Designing a minibinder against a GYD domain-containing protein

The site on this GYD domain-containing protein from Gammaproteobacteria is a largely helical, largely nonpolar surface. Leucine, isoleucine and valine sit among small alanines and serines, along with a lysine, a glutamate and an asparagine. The chemical problem is to cover the greasy parts closely without crowding the backbone or burying a polar group that has no partner.

Target sequence: MAQFMVTATYTDSAFAGMANNPHNREEAIGKILSALNMSLESLHMTLGGKLFMVISGTAEAGGALMIVAGASGSVTDISVDEVFSAADQMDWMQSAAAVMGAYKPANA

Starting design, a 94-residue minibinder: SDESKLWKNAMKIFLKILAERIKEESDGGDDDMLEVAFALLRDFLGDAIEAFAERTGDKEFALDIVEKAIDLAREAGNEDALERYEEIYDEIAS

A model of the two together, with the target as the first chain:
Amino acid sequence: MAQFMVTATYTDSAFAGMANNPHNREEAIGKILSALNMSLESLHMTLGGKLFMVISGTAEAGGALMIVAGASGSVTDISVDEVFSAADQMDWMQSAAAVMGAYKPANA
Amino acid sequence: SDESKLWKNAMKIFLKILAERIKEESDGGDDDMLEVAFALLRDFLGDAIEAFAERTGDKEFALDIVEKAIDLAREAGNEDALERYEEIYDEIAS
């Protein structure tokens, strides 16, 4: 399981749709994510209509999310980035230190 | 382009995940989840394929994925999804 930070901007048509059919966005997005074997960790929207959410799932499901979000016509400027914990970062630092001890640069 | 290749791969993966989910839920599974999966197949994937074809002009790939979606809808016995995709096929192929 991986975590992804998703950001996007609601369109004017999305605001019109929400006003015409008010609903719980967390519940709606949660059902879509669940169908993709993903889960919603957090969901926020700014007063300016920017969406911020953290989801967990596979890279496969993350790719599918790009299609769903782009095709909805509800959002633009979609960004999906895999995110990692501080513990993951520590593991990378330790691995890099080990490799650097064995590394031979091409100009070396 | 690299964006076009990413979009193509994502649509194939989306269809695969939906096919697997529909199979999982069809035999006494969660009926609400099955309805969500069919709605995603019918509407979201359909809209994504149409947008892809219009934006990229790659009708060949779009029709290939539509044909696979038709096969899934027919196998699943979902007539609403089948009708949607046959309409999309005609729109793209015209």

All structures and binding effects described here are computed, and none has been measured. The starting design meets the target through its helices 1 and 2. Each trial is made on, and compared with, the best design so far, called the parent sequence. Target residues are labelled as such, and all others belong to the binder.

Trial 1. Consider G28A, which adds a methyl group to a helix 1 glycine that has no steady contact with the target. It is predicted to worsen binding, and the parent sequence stays. The variant has no reliable bound arrangement, so contacts cannot explain the loss. One possibility is that the end of this helix needs a backbone shape that glycine adopts more easily.

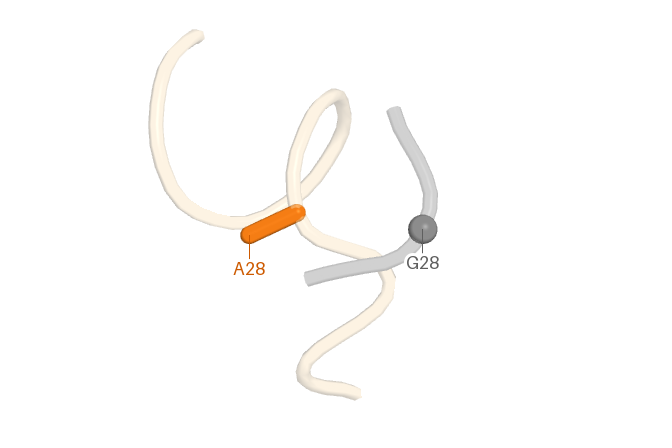
G28A, with no target residue near enough to draw; in the close-ups the old side chain is gray, the new one orange and target residues blue. Each close-up shows one of several predicted models, with close polar atoms joined by dashes; some don't hold up in repeat predictions, and the text doesn't count them.

Trial 2. S1N changes the first residue of the chain, which makes no lasting contact with the target. With it in place, predicted binding is about the same as for the parent sequence, and the change is dropped. N1 also stays clear of the target, and exchanging small polar residues at a free end probably matters little.

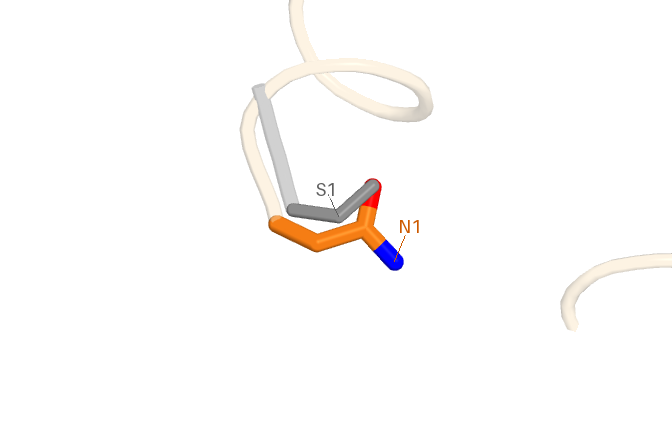
S1N, with the old binder laid onto the new pose and no target residue close enough to draw.

Trial 3. A10G+E25F+E79K changes a helix 1 alanine that rests against target I67, and glutamates in helices 1 and 4 that make no steady target contact. Against the parent sequence, the predicted advantage goes to the variant, and all three changes are carried forward. F25 now lies against target A35, G10 only grazes target A64, I67 and V68, and K79 stays out of the interface. L45 gains contact with target V68 and A48 with target S72, while R21 trades its hydrogen bond to target N37 for simple packing. The new ring may extend the nonpolar cover, and glycine may let the helices settle closer, but no single change can be credited.

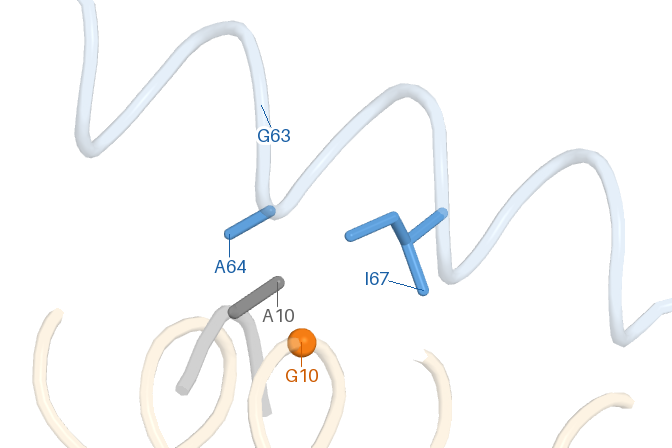
A10G, shown with target G63, A64 and I67.

Trial 4. V36D puts a carboxylate in helix 2, where valine leans on target K31. The binder's modelled hold on the target loosens greatly, and V36 stays. D36 only brushes target K31 and A35. An acid beside a lysine may look attractive, but no salt bridge appears. Valine probably uses the hydrocarbon part of the lysine side chain, whereas aspartate loses that packing and is costly to strip of water.

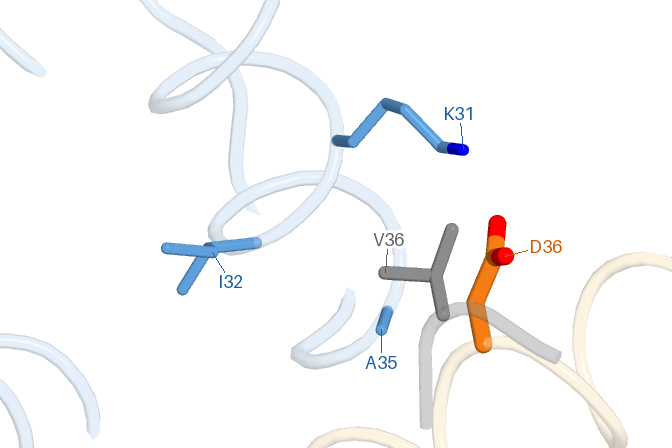
V36D, shown with target K31, I32 and A35.

Trial 5. M33L replaces a helix 2 methionine that lies across target S34 and A35. When it is introduced, the complex is predicted to be weaker, so M33 stays. L33 keeps target S34 but loses target A35, and R21 loses its hydrogen bond to the backbone of target S34. New contacts from I17 to target E60 and from V36 to target A35 apparently do not compensate. The flexible, unbranched methionine may fit this spot better than a branched side chain.

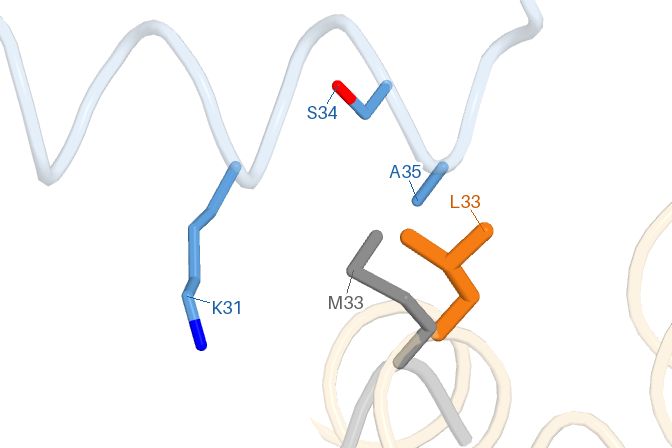
M33L, shown with target K31, S34 and A35.

Trial 6. Consider R55Q, at a helix 2 arginine that donates a hydrogen bond to the backbone of target A71. It leaves predicted binding essentially alone and is not kept. Q55 makes no steady target contact. Elsewhere M33 picks up target K31 and D47 picks up target S72, while L45 loses target V68. The arginine's bond seems dispensable, perhaps because water can satisfy an exposed carbonyl equally well.

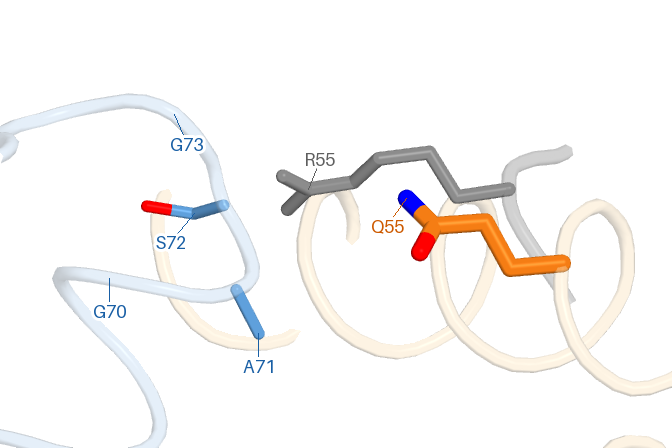
R55Q, shown with target G70, A71, S72 and G73.

Trial 7. L6V+R21V+M33N alters L6, which skims target I67; R21, which hydrogen-bonds to the backbone of target S34 and A35 and touches target N37; and M33, which covers target S34 and A35. With these in place, predicted binding is far weaker than for the parent sequence, which stands. No dependable pose emerges. Valine cannot make the arginine's side-chain hydrogen bonds, and asparagine is shorter and more polar than methionine. Either could hurt, but their effects cannot be separated from each other or from L6V.

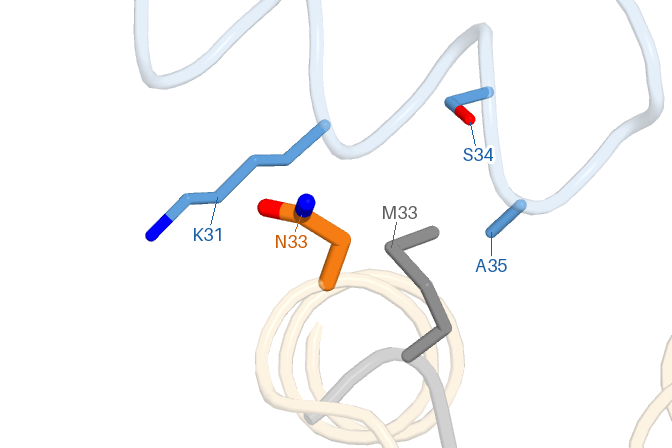
M33N, with the variant laid onto the earlier design's pose, beside target K31, S34 and A35.

Trial 8. I17Q+L18I+L45F changes I17, which sits against target L36 and A61; L18, which lightly touches target L36; and L45, which meets target V68. The computed comparison favors the parent sequence by a wide margin, and none of the changes is kept. The variant cannot be placed on the target with confidence. A polar amide in a nonpolar patch is one plausible cause, though the larger ring at 45 or the new branching at 18 could also disturb the fit.

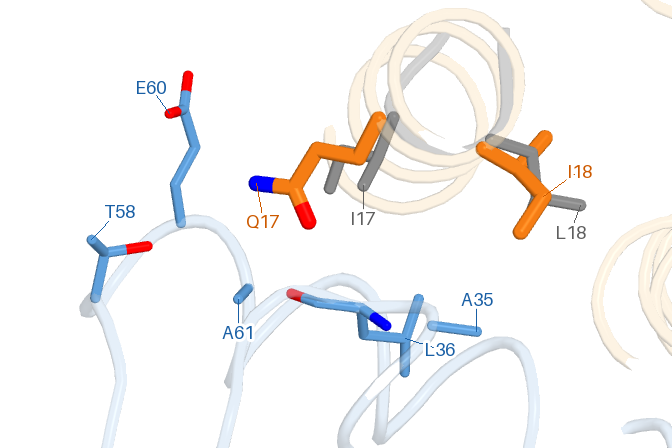
I17Q and L18I, shown with target A35, L36, E60 and A61.

Trial 9. F14V+I17M+R55M replaces F14, which spans target L36, A64, L65 and V68; I17, next to target L36 and A61; and R55, bonded to the backbone of target A71. The predicted hold on the target loosens sharply, and the parent sequence stays. The model settles on no clear binding mode. Since trial 6 tolerates the loss of R55, suspicion falls more on helix 1, where valine may leave a gap and methionine may have the wrong shape. The trial does not isolate either.

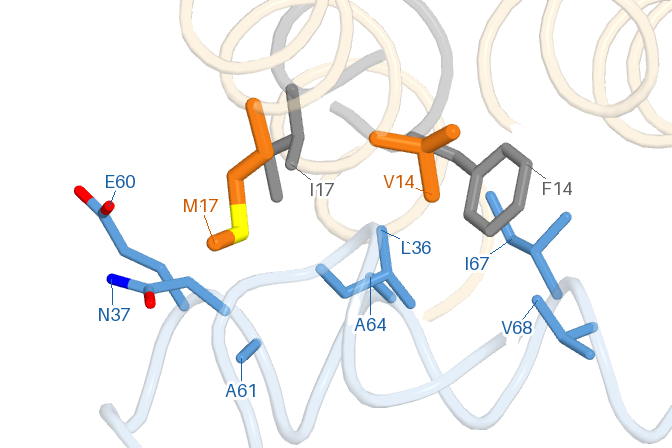
F14V and I17M, shown with target L36, A61, A64 and V68 among their neighbours.

Trial 10. A48L enlarges a helix 2 alanine that nestles against target V68, A71 and S72. When it is introduced, the complex is expected to be much weaker, so A48 stays. There is no trustworthy pose from which to read new contacts. The helices probably approach so closely here that a methyl group fits and a leucine does not.

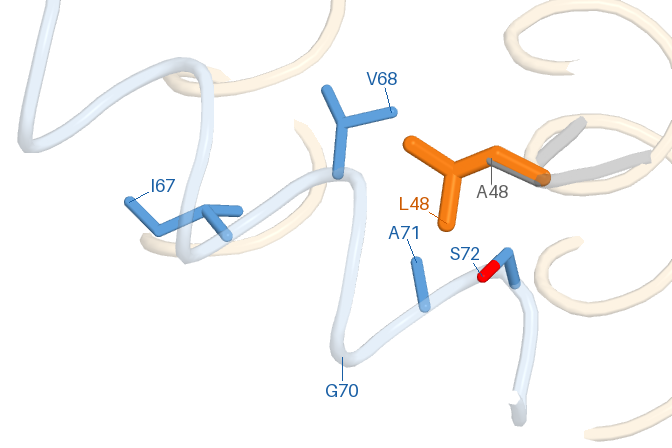
A48L, with the variant laid onto the earlier design's pose, beside target V68, A71 and S72.

Trial 11. Consider F14I, which swaps the helix 1 ring touching target L36, A64, L65 and V68 for a branched aliphatic side chain. Predicted binding stays about level, and the change is not adopted. I14 keeps target L36, A64 and L65 but no longer reaches target V68. L18 gains target L36, while L45 loses target V68 and A48 loses target A71 and S72. The patch seems to accept a nonpolar side chain without needing an aromatic one.

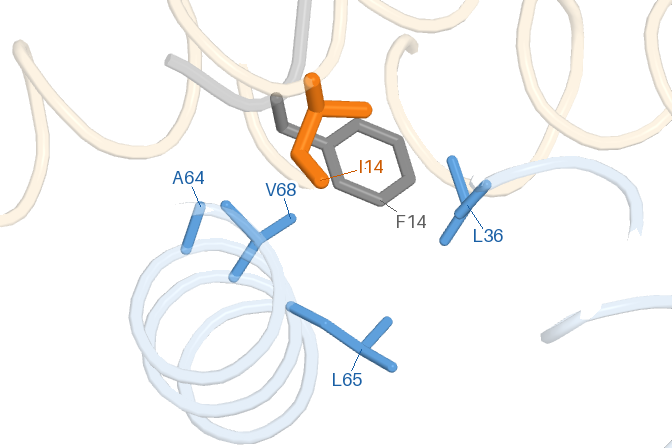
F14I, shown with target L36, A64, L65 and V68.

Trial 12. A48Y puts an aromatic ring on the helix 2 position where alanine meets target V68, A71 and S72. With it in place, modelled binding is far weaker than for the parent sequence, and alanine is retained. Again the bound arrangement is uncertain. Leucine and tyrosine differ in chemistry but both greatly exceed alanine in size, which points to a lack of room.

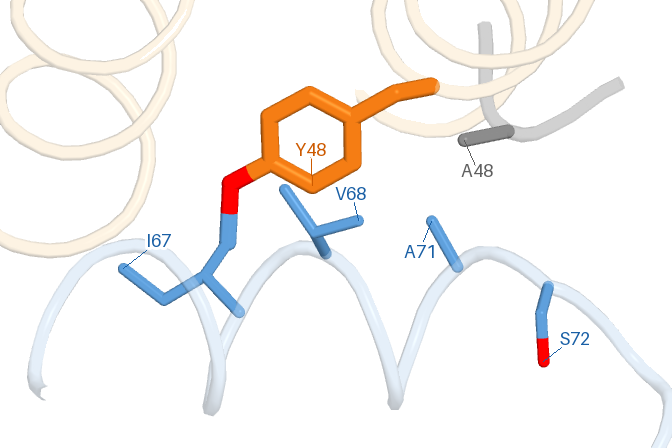
A48Y, shown with target I67, V68, A71 and S72.

Trial 13. L40M changes a helix 2 leucine that contacts target I32. Against the parent sequence the predicted result is a tie, so L40 stays. M40 reaches target A35 and L36 as well as target I32, and R21 gains packing with target A35, while L45 loses target V68. The wider reach brings no clear benefit, possibly because a more flexible side chain costs more to fix in place.

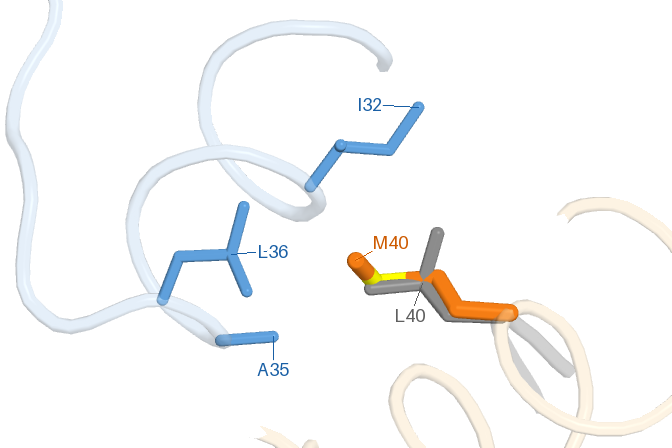
L40M, shown with target I32, A35 and L36.

Trial 14. F14L puts leucine in place of the ring that covers target L36, A64, L65 and V68. The binder's predicted hold tightens, and the variant becomes the parent sequence. L14 lies against target A64, I67 and V68. M11 now reaches target I67, K16 forms a salt bridge with target E60, and L40 shifts from target I32 to target V68. I13 loses target A64 and F44 loses target L65. Leucine probably lets the binder reseat itself, being less bulky than phenylalanine while keeping the reach to target V68 that isoleucine lacks.

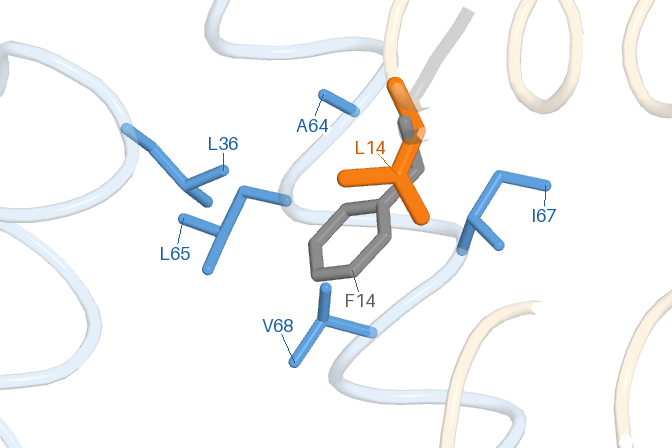
F14L, shown with target L36, A64, L65, I67 and V68.

Trial 15. I13A trims a helix 1 isoleucine that rests on target E60. When it is introduced, the complex is predicted to be tighter, and the change joins the parent sequence. A13 still touches target E60, and both K16 and I17 now pack against that glutamate too. Removing a bulky nonpolar group beside the charge likely lets helix 1 draw closer, with K16 still supplying the salt bridge.

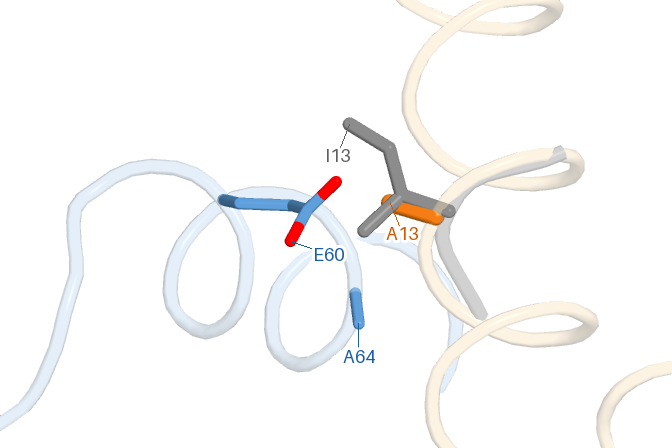
I13A, shown with target E60 and A64.

Trial 16. Consider F44S, which removes a helix 2 ring lying over target V68, A71 and S72. It makes little difference to predicted binding, and F44 stays. S44 retains only target V68. The contacts do not explain why so large a reduction is tolerated, but the result suggests that the ring contributes less than its footprint implies.

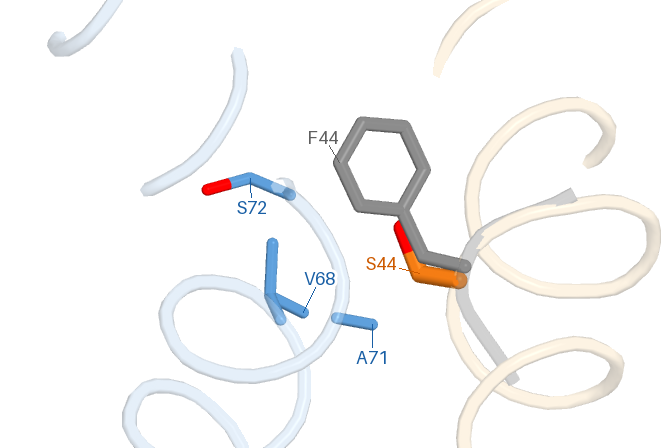
F44S, shown with target V68, A71 and S72.

Trial 17. L14I exchanges the leucine touching target A64, I67 and V68 for its isomer. With it in place, predicted binding is much weaker than for the parent sequence, so L14 stays. I14 keeps target A64 and I67 but misses target V68. M11 loses target I67 and I17 loses target E60, although L40 gains target L36. Branching next to the backbone probably spoils the closer fit of helix 1. Isoleucine ties in trial 11, but there it faces an earlier parent sequence with F14 and I13.

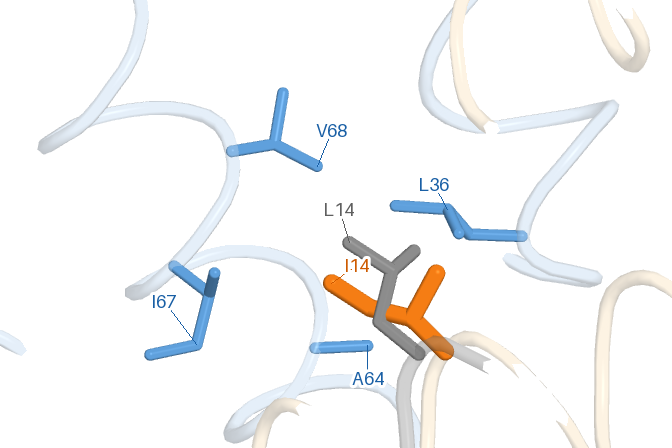
L14I, shown with target L36, A64, I67 and V68.

Trial 18. E20Q neutralizes a helix 1 glutamate that has no steady contact with the target. The computed comparison with the parent sequence is a draw, and E20 stays. Q20 makes no lasting contact either, so the charge at this position probably has little bearing on the interface.

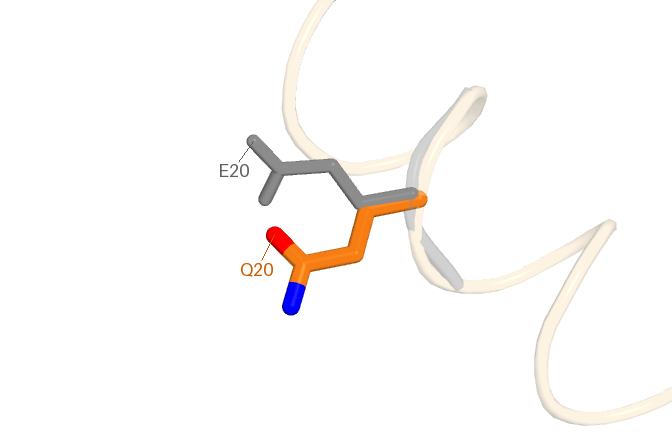
E20Q, with no target residue near enough to draw.

Trial 19. I17N+F25D+L40H changes I17, which touches target L36, E60 and A61; F25, which covers target A35; and L40, which meets target V68. The predicted hold on the target loosens drastically, and the parent sequence stands. No convincing pose is found. Each change makes a nonpolar contact residue more polar, which likely costs packing and adds a penalty for shedding water, though the share of each is unknown.

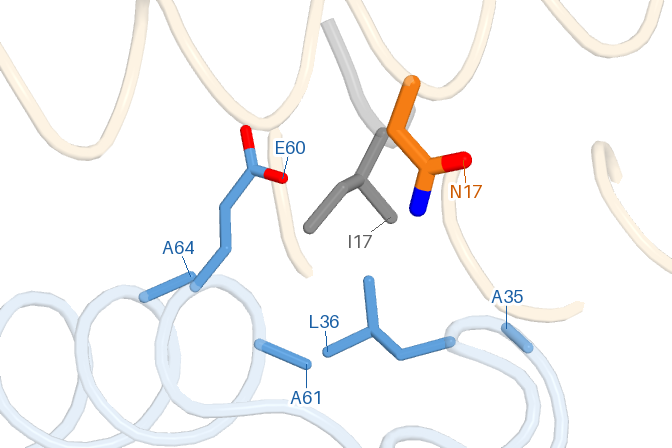
I17N, shown with target A35, L36, E60, A61 and A64.

The best design overall is the one from trial 15, carrying A10G+I13A+F14L+E25F+E79K. It is predicted to bind far better than the starting design, and its interface is modelled with confidence.

Final design: SDESKLWKNGMKALLKILAERIKEFSDGGDDDMLEVAFALLRDFLGDAIEAFAERTGDKEFALDIVEKAIDLAREAGNKDALERYEEIYDEIAS

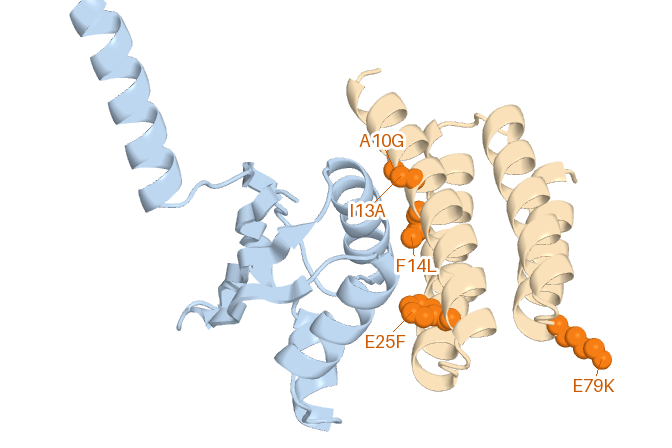
The whole final complex, with the target pale blue, the binder pale orange and the side chains that differ from the start as orange spheres.

For this target, the predictions favor well-fitted nonpolar side chains over sheer bulk. In helix 1, they prefer leucine to phenylalanine or isoleucine at 14, against target A64, I67 and V68, with M11 alongside on target I67. At 13 they prefer a small residue, next to the salt bridge from K16 to target E60. I17 covers target L36 and A61, R21 bonds to the backbone of target S34 and A35, and F25 covers target A35. All three are worth keeping, although they are only ever changed in combinations.

In helix 2, the predictions favor methionine over leucine at 33, across target S34 and A35, and nonpolar valine at 36, against target K31. Position 40 accepts leucine or methionine. The ring at 44 and the hydrogen bond from R55 appear less important, and the polar swaps at 1 and 20 make little difference. The changes to avoid, on these predictions, are an acid at 36, a large side chain at 48 facing target V68, A71 and S72, alanine in place of G28, and making several nonpolar contact residues polar at once.